Mutations in a nanobody designed against a Physalacriaceae AMP-binding enzyme C-terminal domain-containing protein

The target was an AMP-binding enzyme C-terminal domain-containing protein from Physalacriaceae, with the sequence: MNTFDPDRAKLSEEVETIIYTHPGQYVREVVVAGVSAGTSRNRHEKLLRAWIVLSKAGEKAGDPAVVDALRRWTERNLVKSKWLHGGIEVVGEFPESSNGKTLRRVLVDDYERRVGVFLKGKL

The starting nanobody, numbered sequentially rather than by an antibody scheme, was: EVQLVESGGGLVQTGGSLRLSCTASGSLSGLTNAGWYRQVPGTQYELVAGIFDNGEKLYEDSVKGRFTISRDNAKNTLYLQMNSLKPEDTGMYYCAGDERGSDDLSWGQGTQVTVSS

Here is the predicted structure of the unmutated complex.
Amino acid sequence: MNTFDPDRAKLSEEVETIIYTHPGQYVREVVVAGVSAGTSRNRHEKLLRAWIVLSKAGEKAGDPAVVDALRRWTERNLVKSKWLHGGIEVVGEFPESSNGKTLRRVLVDDYERRVGVFLKGKL
Amino acid sequence: EVQLVESGGGLVQTGGSLRLSCTASGSLSGLTNAGWYRQVPGTQYELVAGIFDNGEKLYEDSVKGRFTISRDNAKNTLYLQMNSLKPEDTGMYYCAGDERGSDDLSWGQGTQVTVSS
């Protein structure tokens, strides 16, 4: 789904703000978007997933520690329907358009394609 | 690129147990979801047990209750605990995972599991 939806945009922005403002300041950039995860229970719903670019503090702390800290932080500060059930992924940089705009759809499409390959298990 | 090395396979009697390990060179941050696959005779690998980066787990029906997948990101290691093994579980087992920016899984070289009657 690539159609603009103002209610989903506001939800994404709320979660992004919570992630960005973690007291450890681990995050330089964040994108939150819905993904169609391959889990059978949530197959028909989008799950919220975060992609983050680490700050210097985040790099020092390390990916697993930051991911765990941000998961716990979001669960403490958000109601369950807004939790990151789609996971948190650390990336080196976000894909951008020629004018510097973050291409959220590229992040979503890459993840959804990877889930499909993972579940099919072909060489 | 992430490289995966499996270990822990071997010969075991029916009813026995094995623990497979898969160690990633570098960080598992290059792999998002990971799993254990076994080769369907003749053509295809099928996911036996998988784990998403959110911790959610999947199992093939024939192994539910007998196999347990886990991941220790601090050790860059994926595990498969296989209990109550049956001759039908015999096969080459591969660790694999999705890799950012790739159209295919990243695969290990495999470890043989043989379950005798």

All structures and interface effects described here were predicted by computation, and none was measured.

The first mutant, A34V with F52L and S102T, was a poorer predicted binder than the start, which remained the working design. In CDR2, F52 had rested against target T39, F118 and L119, whereas the smaller leucine reached only F118. In CDR3, position 102 lost a backbone hydrogen bond to target R113, while position 34 in CDR1 only grazed target F118 either way. Reduced aromatic packing was a plausible cause, though the mutations were not separated.

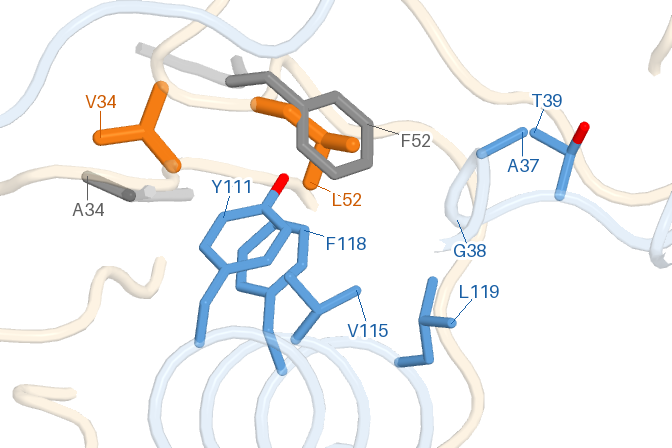
F52L and A34V near target T39, F118 and L119, with old side chains in gray, new ones in orange and target residues in blue. The close-ups each come from a single predicted structure, whose polar contacts are dashed; the text counts only contacts that most of the models share.

D53R with D103N was strongly disfavored by the calculation. Both aspartates had formed salt bridges, D53 in CDR2 with target R49 and D103 in CDR3 with target R113. The mutant could not be placed reliably on the target. Reversing one charge and neutralizing the other would be expected to remove both attractions and add repulsion near R49.

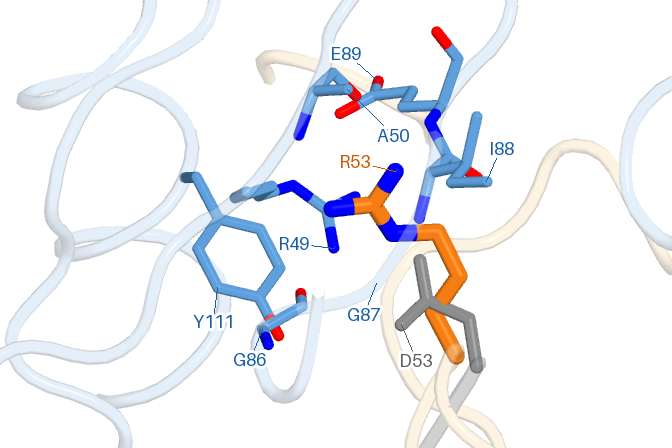
D53R superimposed on the earlier design's pose, near target R49, E89 and Y111.

S29W alone raised computed binding and was carried forward. The CDR1 serine had hydrogen-bonded to target D63, while the tryptophan lay against P64 and V67 in the same target helix. Covering these nonpolar side chains with a broad ring was apparently worth more than the small polar contact. Elsewhere, binder R100 gained a salt bridge to target D110 but also approached the like charge of target R114.

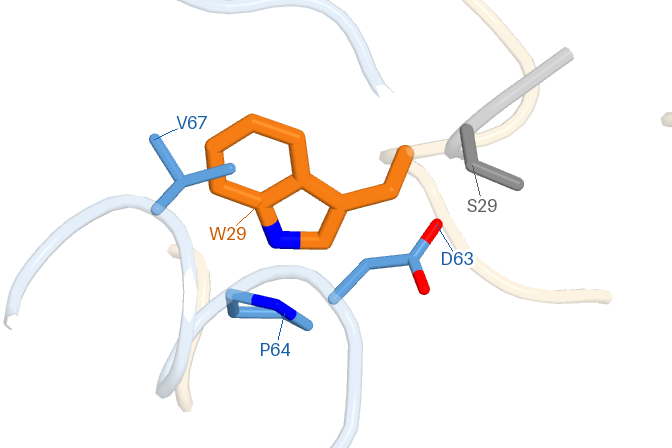
S29W beside target D63, P64 and V67.

With G35W, the nanobody became far less likely to bind, by the model. G35 in CDR1 had made only marginal contact with target F118, and no dependable complex emerged for the mutant. Since glycine has no side chain, the likely explanation was that the position had no room for tryptophan.

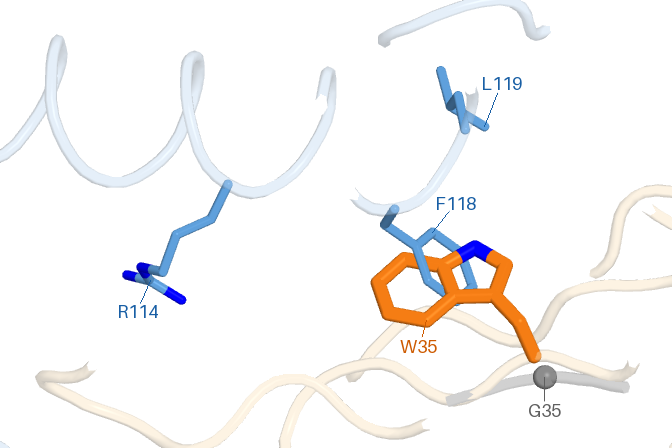
G35W overlaid on the earlier design's pose, with target R114, F118 and L119.

N54S and D98L together gave a better predicted binder, which became the working design. D98 in CDR3 had formed a salt bridge with target R114. Leucine gave up that charge pairing but stayed against R114 and also reached target V117 and F118, a nonpolar patch suited to it. In CDR2, S54 kept the hydrogen bond to the backbone of target H85 and added contact with G86. The new packing may have outweighed the losses, which included the contacts of binder T32 and the salt bridge from binder R100 to target E89.

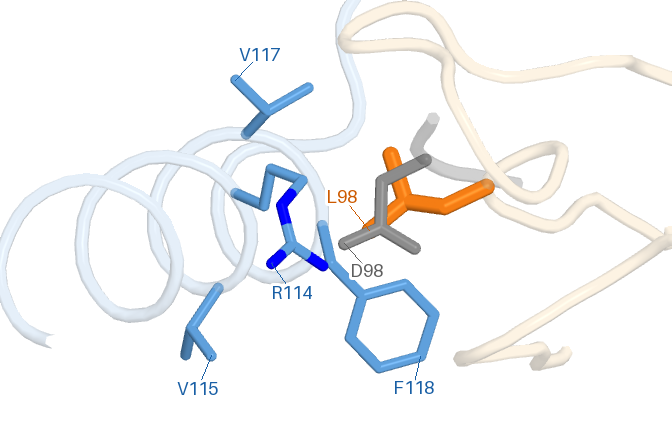
D98L alongside target R114, V117 and F118.

With A34F, D53N and D103N, computed binding fell sharply. The two asparagines removed the charges that had paired with target R49 and R113, and phenylalanine added bulk where alanine had just brushed target F118. No trustworthy binding arrangement was found, so lost charge and crowding could not be told apart.

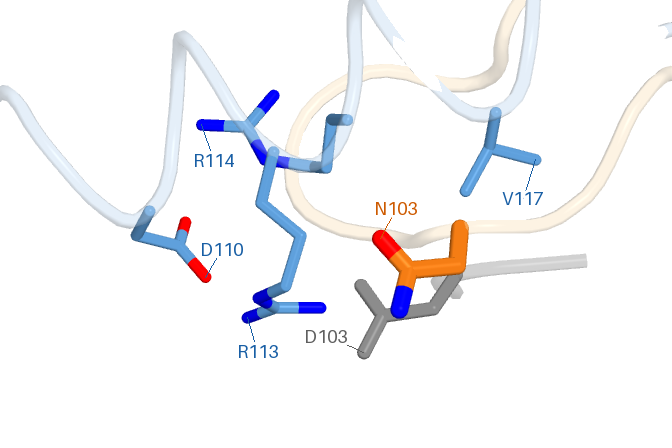
D103N with target D110, R113, R114 and V117.

The pair D53W and E56H produced a much poorer predicted binder. E56 in CDR2 had no persistent target contact at this stage, whereas D53 still paired with target R49. The mutant's position on the target was uncertain, but its resemblance to the earlier D53 mutants suggested that losing this salt bridge was costly.

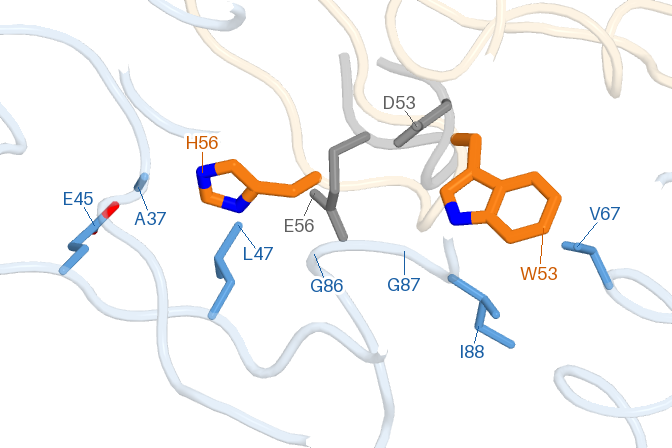
D53W and E56H near target L47, G86, G87 and I88.

G35R combined with S54T was heavily disfavored by the calculation. The model settled on no convincing complex. Threonine retained a hydroxyl like that of S54, which had hydrogen-bonded to the backbone of target H85, making it the milder change. A long, charged arginine in place of glycine near target F118 seemed the likelier problem, in line with G35W.

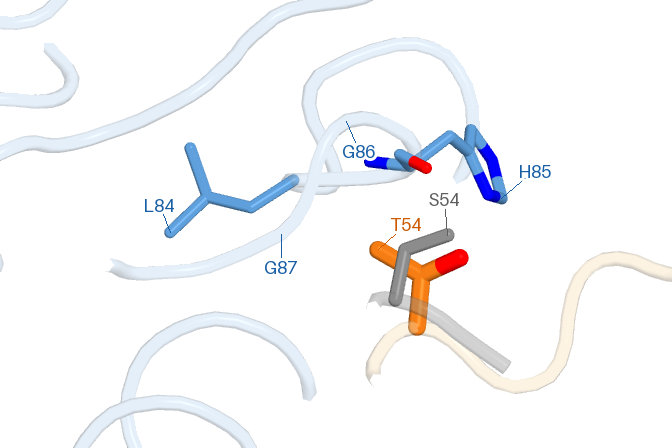
S54T laid onto the earlier design's pose, beside target H85 and G86.

A34V, S102T and D103S increased computed binding, and all three entered the working design. D103 had paired with target R113 but also sat near the negative charge of target D110. Serine hydrogen-bonded to R113 without that repulsion, a plausible source of the gain. Positions 34 and 102 still only skimmed target F118 and R114, respectively, and binder L105 gained contact with target V117. Because A34V and S102T had also been in the first mutant, this result pointed toward F52L as the liability there.

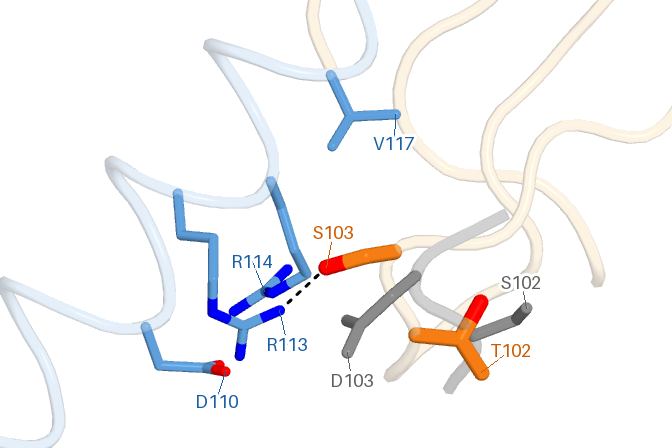
D103S and S102T next to target D110, R113 and R114.

The mutant carrying L58V and L105A was less likely to bind, by the model. In CDR2, V58 kept contact with target T39 and added L119. In CDR3, however, L105 had covered target V117 and G121, and alanine met L123 instead. Binder L98 also lost target F118, and binder E56 lost a hydrogen bond it had by then formed to target H85. Thinner coverage of V117 and F118 may have outweighed the added contacts.

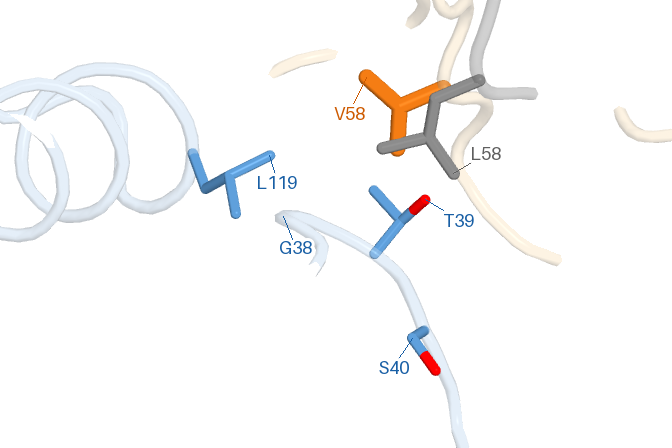
L58V near target T39, S40 and L119.

Introducing F52Q, E56Q and L98E lowered computed binding greatly. F52 had been lying against target G38, T39, V115 and F118, L98 against R114 and F118, and E56 had hydrogen-bonded to H85. The mutant had no reliably predicted orientation. Replacing both hydrophobic partners with polar side chains probably suited target F118 poorly, even though glutamate could in principle pair with R114.

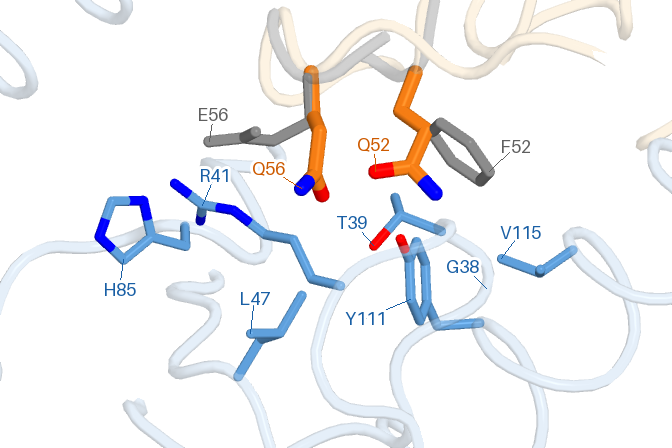
F52Q and E56Q superimposed on the earlier design's pose, near target T39, H85 and V115.

N33D, S54F, E56D and S103I left computed binding essentially unchanged and were not kept. F54 spread across target A37, L47, H85 and G86 but lost the hydrogen bond to the H85 backbone. I103 likewise traded its hydrogen bond to target R113 for packing against R114 and V117. Position 56 switched its hydrogen bond from target H85 to T39, and position 33 in CDR1 stayed against target F118. Added packing and lost polar contacts may have roughly cancelled.

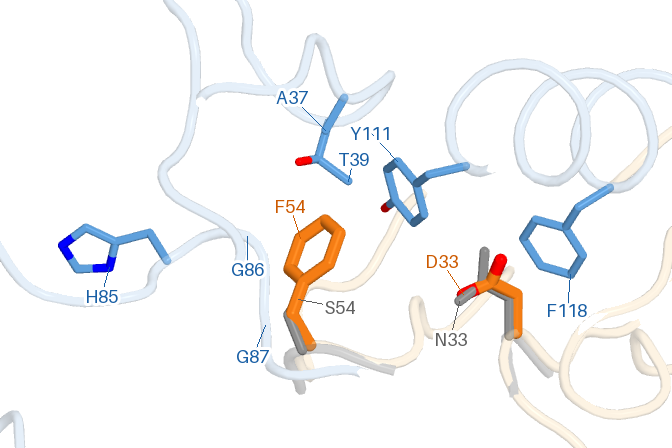
S54F and N33D with target A37, H85, G86 and F118.

G30S, T32S, E56I and E99I were favored by the calculation, and this mutant became the working design. Of the four positions, only 56 engaged the target steadily, with isoleucine resting on target H85 where glutamate had formed a hydrogen bond. Positions 30 and 32 in CDR1 and 99 in CDR3 had no lasting contacts before or after, and binder F52 lost contact with target G38. The contacts did not clearly explain the improvement.

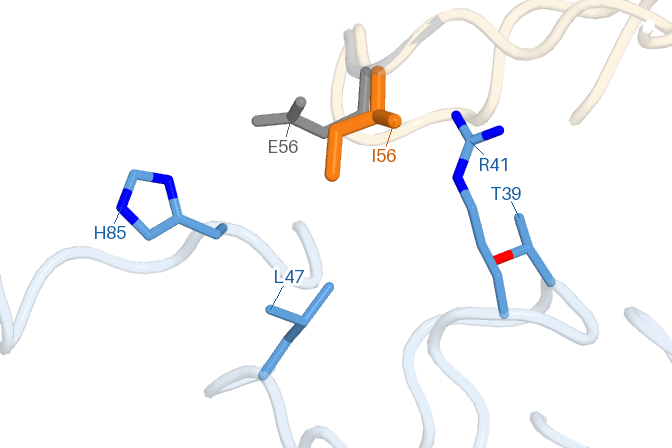
E56I near target T39, R41, L47 and H85.

W29Y, N33W, G50I and T102W made binding much less likely in the model. W29 had covered target D63, P64 and V67, and N33 had leaned on target F118. G50 in CDR2 and T102 had made glancing contact with target F118 and R114, respectively. The new contacts could not be assigned with confidence, but three of the mutations added considerable bulk, two of them beside F118, so crowding was a reasonable suspicion.

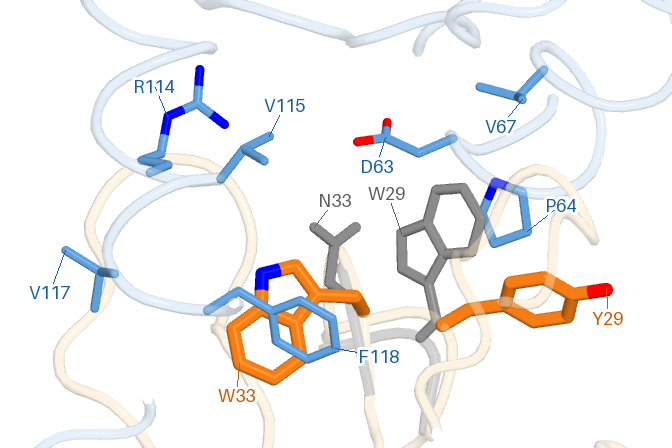
N33W and W29Y overlaid on the earlier design's pose, with target P64, V67 and F118.

After N33I and S103Y, computed binding went down. I33 kept target F118 and added V115, while Y103 lay along target D110, R113 and R114, hydrogen-bonding to D110 in place of R113. Binder L98 shifted from target F118 to V117 as binder L105 picked up F118. That rearrangement or the lost R113 hydrogen bond may have mattered, but the broader contacts offered no obvious reason for the decline.

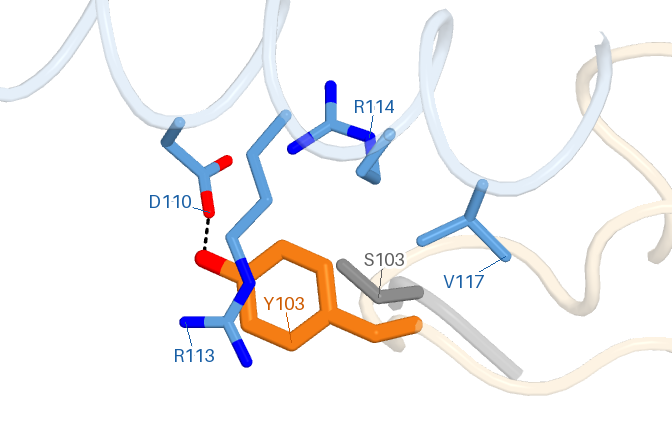
S103Y beside target D110, R113 and R114.

The combination of G35K, L58E and L105P was far less likely to bind, by the model. G35 had sat at the edge of target F118, L58 had rested on target T39, and L105 had covered target V117 and G121. The predicted complex was too uncertain to show what replaced these contacts. Lysine again put a long side chain where the model had so far accepted only glycine, but the new charge at position 58 or a backbone constrained by proline could also have contributed.

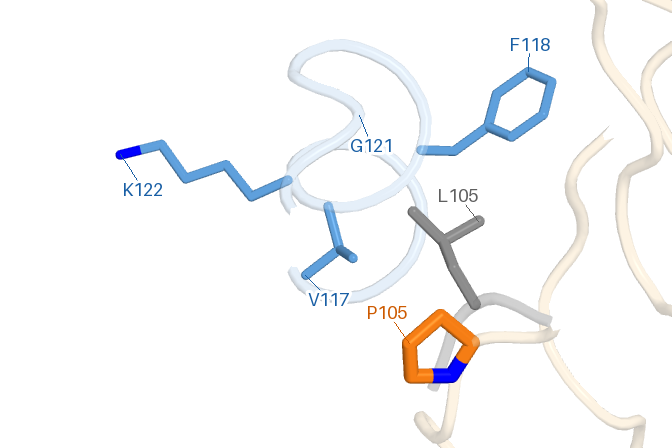
L105P superimposed on the earlier design's pose, near target V117, F118 and G121.

S54H, S103R and L105E yielded a poorer predicted binder. H54 preserved the hydrogen bond to the target H85 backbone and added one to Y111. R103 lay against target R113, R114 and V117, bringing its positive charge close to that of R113. E105 stayed on target V117 and exchanged G121 for a hydrogen bond to the K122 backbone, and binder Y37 lost its packing against target F118. Repulsion at position 103 and a charge beside nonpolar V117 were both plausible costs.

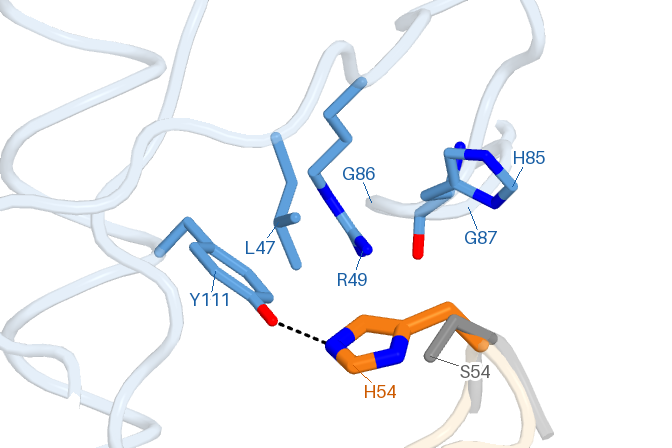
S54H among target H85, G86 and Y111.

F52D, L58D, T102S and S103T brought a large drop in computed binding. Position 52 lost its contact with target V115, the aspartate only brushing T39. T103 met target R114 and V117 but lacked serine's hydrogen bond to R113. D58 kept target T39 and gained a hydrogen bond to S40, while position 102 remained peripheral. Loss of the aromatic ring was a likely contributor, consistent with the other F52 mutants.

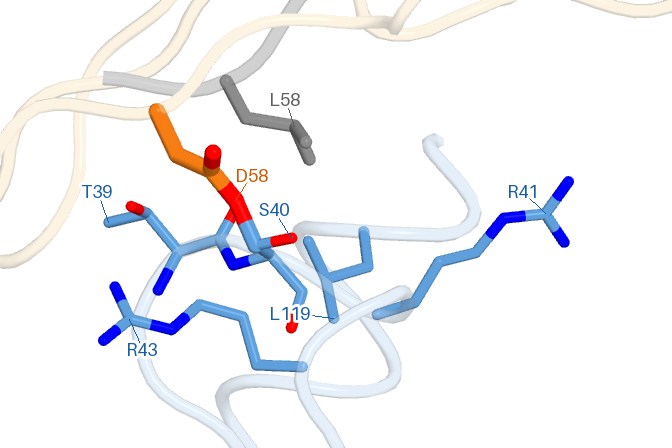
L58D beside target T39, S40 and R41.

N33Q, L98F and L105R were strongly disfavored by the calculation. Q33 stayed against target F118, and F98 kept target R114 and F118 while adding V117. R105 remained on target V117 but traded G121 for a hydrogen bond to the K122 backbone, as glutamate had. A charge at position 105 or extra bulk around F118 may have been unfavorable, though such modest contact changes did not account for the size of the drop.

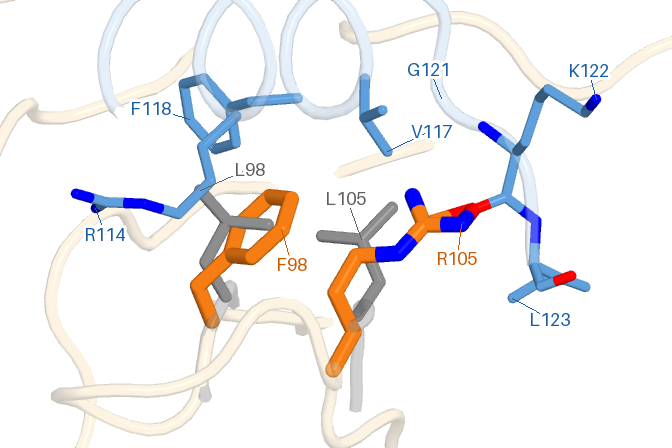
L105R and L98F with target R114, V117, F118 and K122.

The best design overall was the working design that carried S29W, G30S, T32S, A34V, N54S, E56I, D98L, E99I, S102T and D103S. It was a far better predicted binder than the start, and its interface was modelled with confidence. Its sequence was: EVQLVESGGGLVQTGGSLRLSCTASGSLWSLSNVGWYRQVPGTQYELVAGIFDSGIKLYEDSVKGRFTISRDNAKNTLYLQMNSLKPEDTGMYYCAGLIRGTSDLSWGQGTQVTVSS

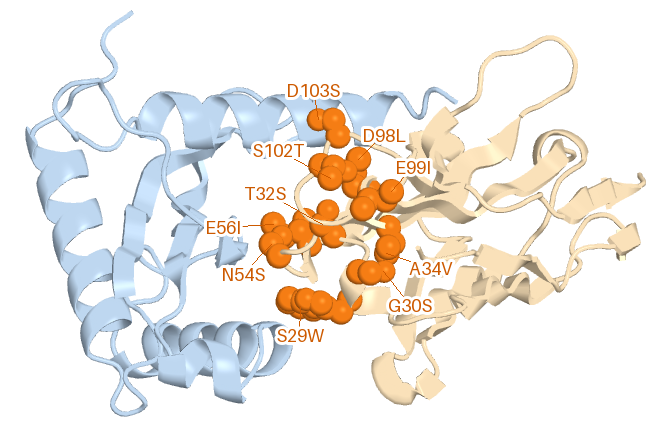
The whole final complex, with the target in pale blue, the binder in pale orange and the side chains that differ from the start as orange spheres.

Overall, the predictions favored a binder that covered the target's last helix and tail, from R114 to L123 and centered on F118, with mostly hydrophobic side chains. Phenylalanine at binder position 52 and leucines at 98 and 105 served this role, alongside N33 and the unmutated framework residues Y37, Y45, L47 and W107. Tryptophan at position 29, lying on target P64 and V67, covered a second nonpolar patch and was the only gain traced to a single mutation. Around these patches, the favored designs kept aspartate at position 53 to pair with target R49, and came to use serines at 54 and 103 to hydrogen-bond with the target H85 backbone and R113. Larger side chains at those two positions often added contacts, but no mutant that replaced either serine improved computed binding.

The calculation disfavored large side chains in place of binder G35, every mutant that replaced F52 or D53, and those that shortened L105 or gave it a charge or a proline. Most of these mutations came in combination, so their individual costs remained inferences. Taken together, the predictions favored keeping position 35 as glycine, the cover over target V117 and F118 largely nonpolar, and position 103 small, polar and uncharged between target D110 and R113.